# Mutations at a nanobody interface with ribosomal protein uL23

A histidine near the N-terminus, the only one in the site, sits beside a hydrophobic patch on large ribosomal subunit protein uL23 from Trueperaceae. The site draws on helices, a strand region and the C-terminal tail, and the binder is a nanobody (VHH). All structures and binding outcomes here come from computation, and none is an experimental measurement.

Target sequence: MNPHDILLRPVLSEKAVNIIGAGKYSFFVHPHANRSQVKTAVERVFNVDVTKINMQNVRSKEKRLGKYVGRTPKRKKAIVTLAEGQRIQQLEGLT

Starting nanobody: EVQLVESGGGVVQPGGSLRLSCVASRITDSSDFMAWYRQTPGNQRDWLATINELGHTSYADSVKGRFTVSRDNAKNTVYLQMNSLRPEDTALYYCRDLFGGYWGQGTLVTVSS

Computed backbone of the complex, before any changes:
């Protein structure tokens, strides 16, 4: 399975950003992804070592905007912990 | 399938400026996170800058203050403005759709005196 089919987008809420200093990064992932698939995807996409993964199911909400249909199919969240001293610089400091 | 096409590379003198462009050639979901990388022969691609869908940016220390990433979402285009260029900035420059996993073909920048 392609790593980019597993990782959908980062979670950038204030809480998720605040734990980046502890080496923890949050992602929305494919609803059918398991821990092993998420670990492999993060390691391959960002060239890092993942030591721990916490998975959460997130309830999807339907959105309707008249003739415009917005969808948020992100229904699973993963919090990955990186090996000591490692960072995903590509996602840090976005202002 | 998304194709990313970089352009704007060329030969410039030290201290010069160039503006690179990266155009997504097919309409898909908006690429929420776009990045610029560069590569010299025999080395890994180095991350330079990221821009998200809201225009928030982050930069590698080596280019902070000299390079500026921006985007025009209506044109599916990301830009890299490079100022105060140095010979060590000579490289093949790539844009990347971070979560889609797509890379462009690269555009060559040569800074020589």

Numbering runs sequentially along each chain, without an antibody scheme. Each candidate is built on and compared with the current lead, initially the starting nanobody. Mutations are always in the binder.

## The CDR loops around the hydrophobic patch

The first candidate combines D32->N in CDR1 with G100->L in CDR3. D32 grazes target R9, and G100 lies just within reach of target H4. Against the current lead, the computed outcome is strongly negative for binding. No reliable pose emerges. Losing a negative charge near arginine or crowding the loop could be responsible, but the two effects cannot be separated.

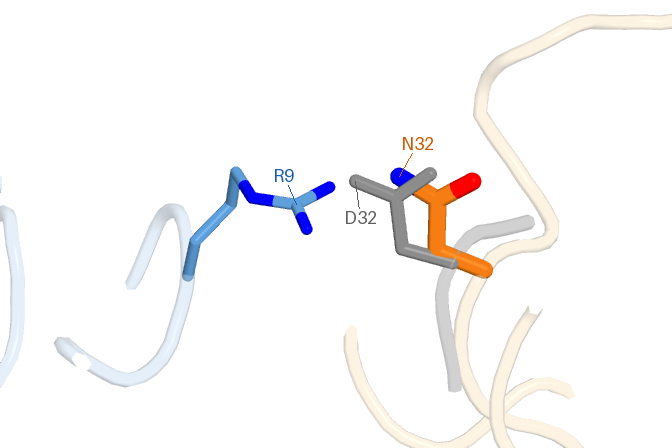
D32->N near target R9, with the old side chain gray, the new one orange and target residues blue. Only one of the repeated predictions is pictured each time, with dashes for its possible hydrogen bonds; the text follows the consensus of the predictions, so the two can differ.

F99->Q replaces a CDR3 ring that lies against target L7, R9, P10, F27, F46 and L91, while its backbone hydrogen-bonds to H4. In terms of predicted binding, this is a large step backward. The complex has no dependable model, probably because a flexible, polar amide is a poor filling for this largely nonpolar pocket.

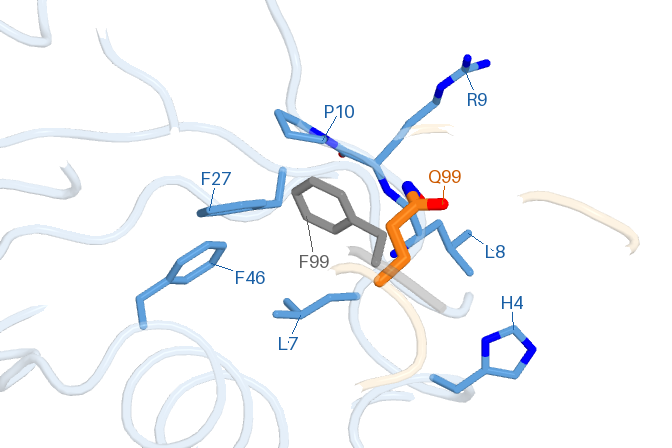
F99->Q among target H4, L7, L8, R9, P10, F27 and F46.

T50->W alters a CDR2 residue that hydrogen-bonds to the backbone of target Q90 and touches L94. Predicted binding after this mutation is much weaker, and the binder's placement becomes uncertain. Tryptophan removes the hydroxyl and probably needs more room than the target's C-terminal segment leaves.

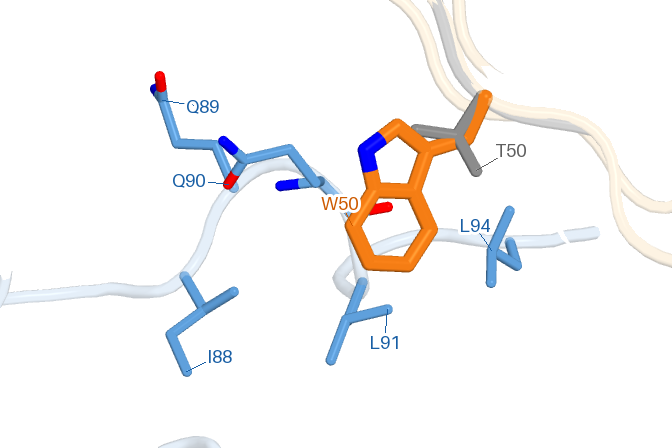
T50->W, laid onto the earlier pose, beside target I88, Q89, Q90, L91 and L94.

L98->R and F99->L change adjacent CDR3 residues. L98 skims target H4, V45, Q90 and L91, while F99 occupies the pocket. Introduced together, they give a predicted affinity that is severely compromised, with no trustworthy pose. Arginine may put charge among nonpolar groups, and leucine may underfill the space left by the ring.

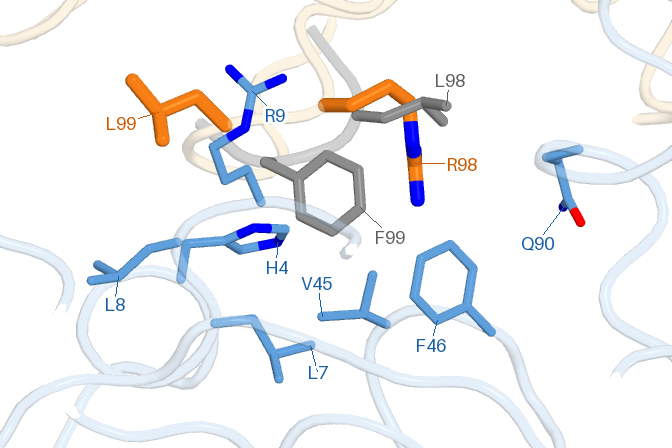
F99->L and L98->R, laid onto the earlier pose, with target H4, L7, L8, R9, V45, F46 and Q90.

F99->S and G100->D replace the pocket ring and the glycine beside target H4. With both applied, binding is predicted to be greatly reduced, and the model settles on no clear arrangement. Serine would leave the pocket mostly empty, although aspartate may add a penalty of its own.

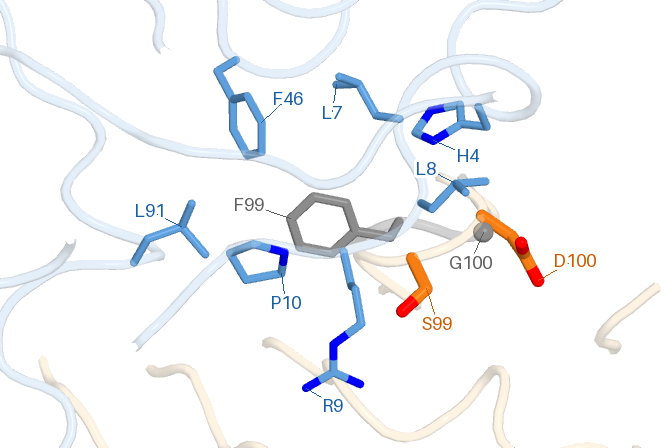
F99->S and G100->D, laid onto the earlier pose, with target H4, L7, L8, R9, P10, F46 and L91.

## The CDR3 backbone and the CDR2 edge

G100->P changes only the glycine that brushes target H4. With this mutation, the computed affinity rises. P100 rests against H4 and hydrogen-bonds to it through the backbone, while the corresponding bonds from binder F99 and G101 disappear. Binder R96 gains contact with target V45, and binder Y102 with H4. Proline plausibly holds the loop in a shape suited to this edge. The candidate becomes the current lead.

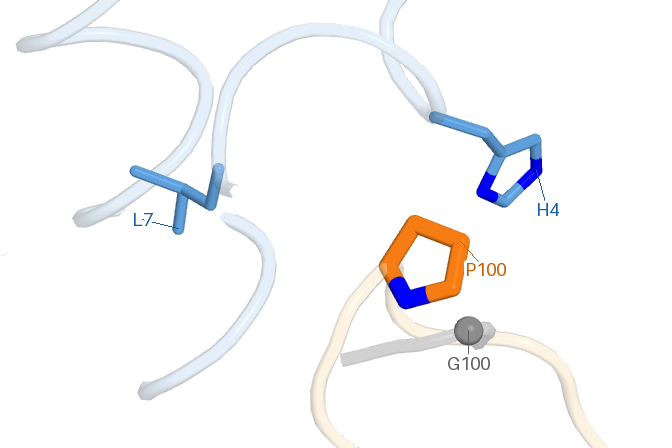
G100->P beside target H4 and L7.

S58->A removes a CDR2 hydroxyl from a residue that hydrogen-bonds to the backbone of target E92 and touches L94. The computed outcome is essentially flat for binding. A58 keeps the L94 contact without the hydrogen bond, suggesting that the bond contributes little, perhaps because water can replace it. The current lead retains S58.

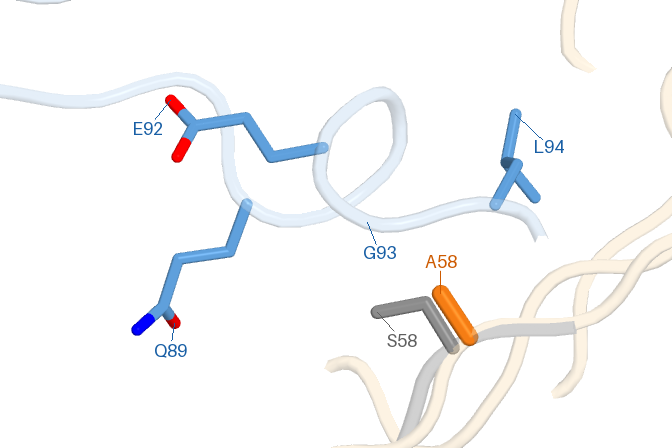
S58->A near target Q89, E92, G93 and L94.

## The aromatic contacts and their neighbors

F99->Q is now applied in the P100 background, where the ring meets target L7, L8, R9, P10, F27, F46 and L91. For predicted binding, it falls far behind the current lead. Again no credible pose results, so the altered loop apparently cannot compensate for a polar residue in the pocket.

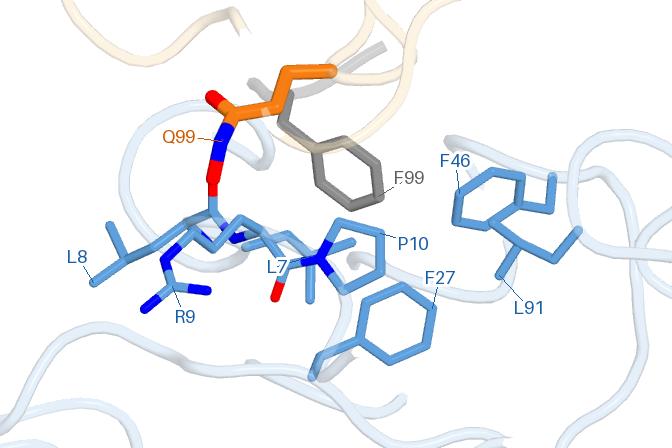
F99->Q among target L7, L8, R9, P10, F27, F46 and L91.

The next candidate carries F33->Y, L98->N, F99->Y and Y102->I. F33, in CDR1, covers target P10, L12, L91 and L94; L98 lightly contacts V45, Q90 and L91; F99 fills the pocket; and Y102 leans on H4. Modelled binding is much weaker, and the pose is unresolved. The tyrosine hydroxyls and asparagine amide could be costly to bury, but no single mutation can be blamed.

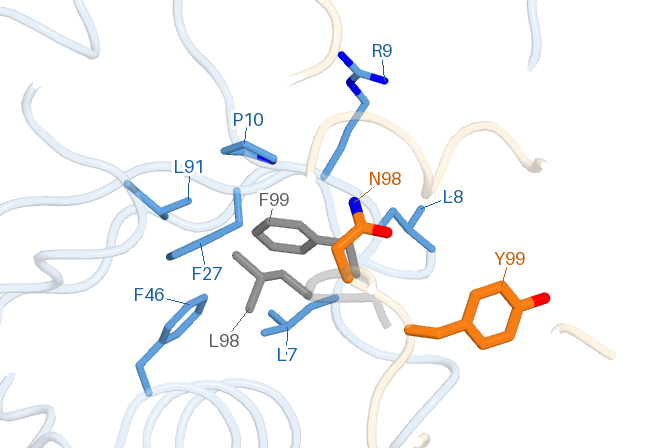
F99->Y and L98->N, laid onto the earlier pose, with target L7, L8, R9, P10, F27, F46 and L91.

F33->S, T50->L, G101->N and Y102->F come together. F33 covers the surface around target L12, T50 bonds to the Q90 backbone and touches Q90 and L94, G101 grazes H4, and Y102 lies against it. The set gives a sharply lower predicted affinity, without a reliable complex. Losing the CDR1 ring and the threonine hydroxyl are both plausible causes.

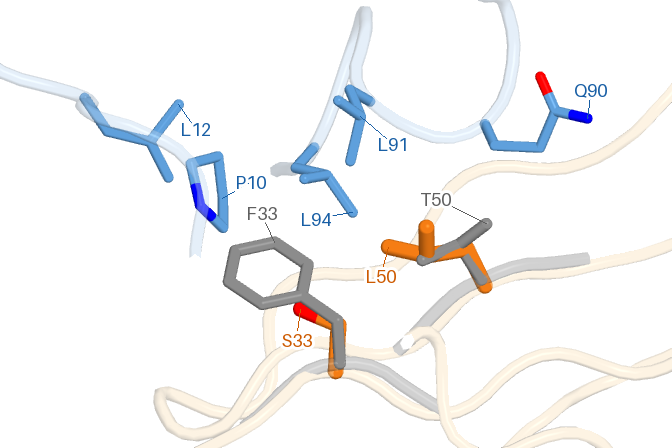
F33->S and T50->L, laid onto the earlier pose, with target P10, L12, Q90, L91 and L94.

## The helical rim and the C-terminal tail

R96->Q and P100->Q alter both CDR3 contacts shown at the rim: R96 touches target V45 and bonds to its backbone, while P100 touches and bonds to H4. With these applied, binding is expected to be reduced. Q96 has no persistent target contact, and Q100 only brushes H4. Binder F99 regains its backbone bond to H4, but binder Y102 loses its contact there. The loop probably loses support on both helices.

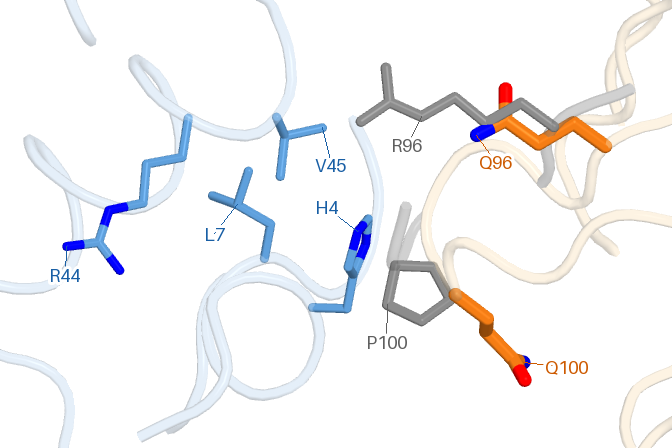
P100->Q and R96->Q near target H4, L7, R44 and V45.

H56->D changes a CDR2 residue lying against target L94 and T95, and P100->G removes the proline bonded to H4. The predicted affinity falls. D56 keeps both tail contacts, but G100 scarcely reaches H4. Binder F99 recovers its H4 bond, while binder R96 and Y102 no longer rest against V45 and H4, respectively. Losing proline could explain this, and a carboxylate may also be unwelcome near leucine and the chain's end.

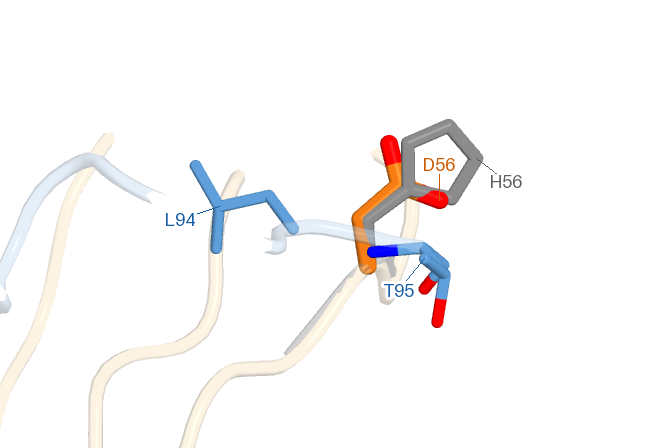
H56->D beside target L94 and T95.

S31->T, F33->W, N52->T and P100->G form the next candidate. S31 and N52 have no lasting target contacts, F33 covers target P10, L12, L91 and L94, and P100 engages H4. Against the current lead, the computed outcome is positive for binding. W33 meets the same residues as F33, T31 stays clear of the target, and G100 keeps a backbone bond to H4. T52 reaches target L94 as binder T50 and H56 lose contact with it, and binder L98 now meets F46. The larger indole may cover the nonpolar surface better, though its effect is not isolated. All four mutations pass into the current lead.

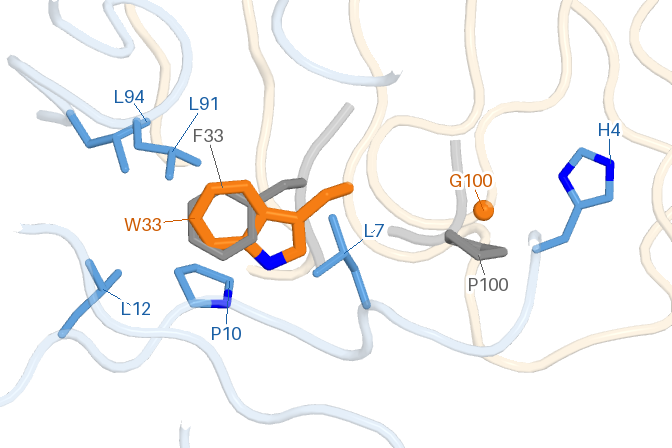
F33->W and P100->G with target H4, L7, P10, L12, L91 and L94.

## Contacts spanning CDR2 and CDR3

T50->A, T57->R, F99->E and G100->D affect both loops. T50 bonds to the backbone of target Q90, T57 pairs backbone to backbone with T95, F99 sits in the pocket, and G100 bonds to H4. In predicted binding, this is a major setback, and no pose is well supported. Burying glutamate in the pocket is a likely penalty, though any of the other mutations may contribute.

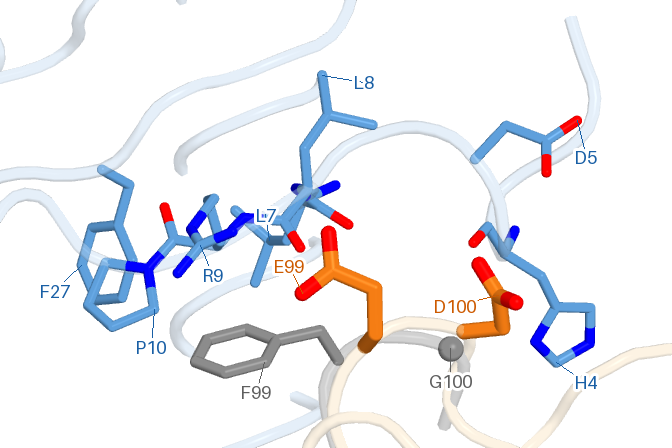
F99->E and G100->D, laid onto the earlier pose, with target H4, D5, L7, L8, R9, P10 and F27.

Another candidate combines T52->V, T57->I, L98->F and G101->S. T52 touches target L94, T57 makes its backbone bond with T95, L98 meets F46, and G101 is marginally in contact with H4. Computed binding afterward is far weaker, with no dependable placement. A ring at binder position 98 might crowd its neighbor F99, but the contacts do not identify the cause.

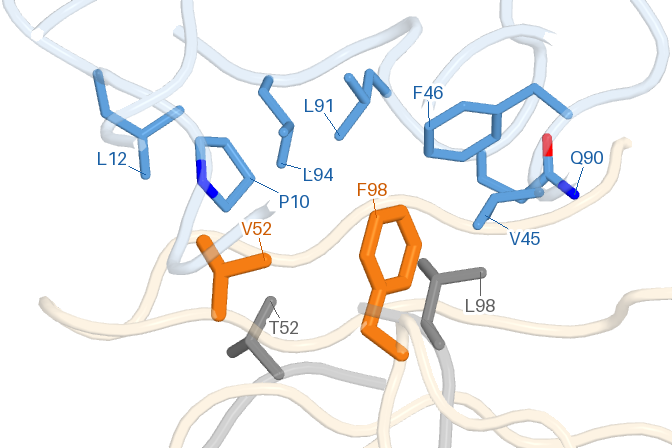
L98->F and T52->V with target P10, L12, V45, F46, Q90, L91 and L94.

T52->N and H56->L change CDR2 residues that touch target L94 and T95, respectively. Together they give an improved predicted affinity. N52 has no stable target contact, whereas L56 spans both L94 and T95. Leucine plausibly suits the nonpolar side of the tail, although the accompanying return to asparagine may also matter. Both mutations join the current lead.

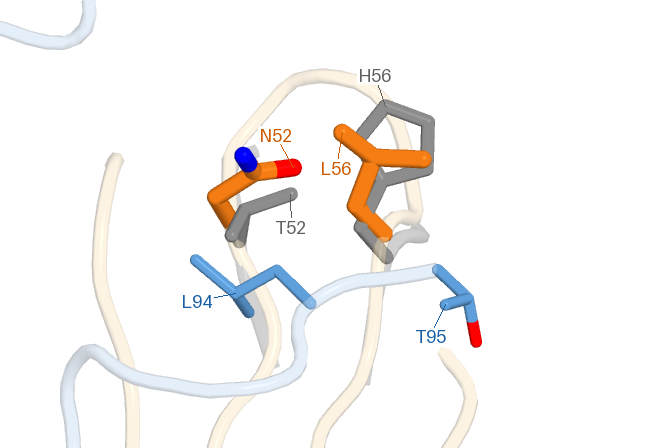
H56->L and T52->N beside target L94 and T95.

R96->Y and G100->S replace the arginine that touches and bonds to target V45 and the glycine bonded to H4. With both applied, modelled binding is reduced. Y96 and S100 merely graze H4, and binder F99 takes up the backbone bond to it. Also lost are the salt bridge from binder D32 to target R9, the hydrogen bond from binder Q44 to target N47, and the contact of binder L98 with target F46. Such scattered losses suggest a shift of the whole binder. The current lead stands.

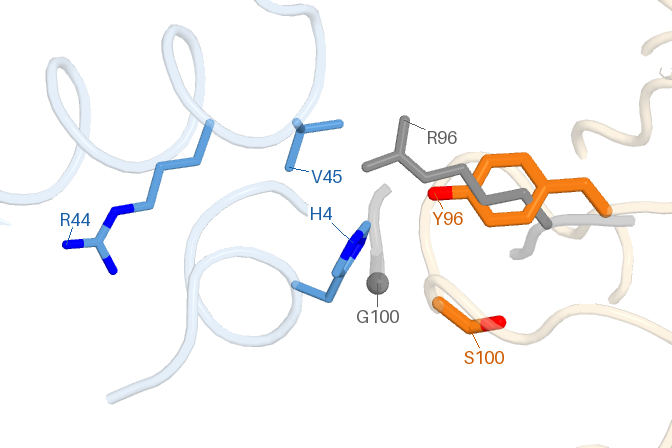
R96->Y and G100->S near target H4, R44 and V45.

## The complete interface

The best design overall is the T52->N, H56->L candidate, with a confidently modelled interface and far better predicted binding than the start. Since positions 52 and 100 revert, its net mutations are S31->T, F33->W and H56->L.

Final nanobody: EVQLVESGGGVVQPGGSLRLSCVASRITDSTDWMAWYRQTPGNQRDWLATINELGLTSYADSVKGRFTVSRDNAKNTVYLQMNSLRPEDTALYYCRDLFGGYWGQGTLVTVSS

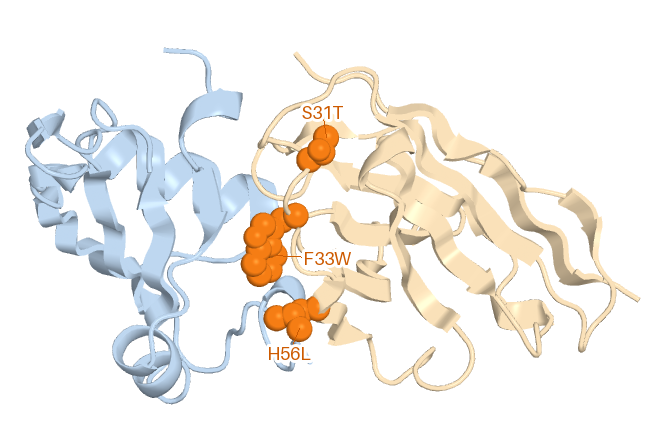
The whole final complex, with the target pale blue, the binder pale orange and side chains that differ from the start as orange spheres.

The predictions favor a hydrophobic center. Binder F99 fills the pocket around target P10, F27, F46 and L91, with L98 alongside. Glutamine alone at position 99 is highly unfavorable, and every other replacement there occurs in a much poorer candidate. A large aromatic residue at binder position 33 and leucine at 56 extend the nonpolar cover toward target L12 and L94, though both are supported only by combined mutations.

Around this center, the models favor a compact T50 bonded to the target Q90 backbone, R96 reaching the target V45 backbone, and proline or glycine at 100 beside target H4, depending on the background. In the final model, binder D32 and E53 form salt bridges with target R9, and binder T57 pairs with the T95 backbone. Framework residues Y37, W47 and Q44 engage target Q90, Q89 and N47, while the hydroxyl of binder S58 appears dispensable. The predictions argue against polar or charged groups in the pocket, great bulk at position 50, and CDR3 changes that give up the contacts with target V45 and H4.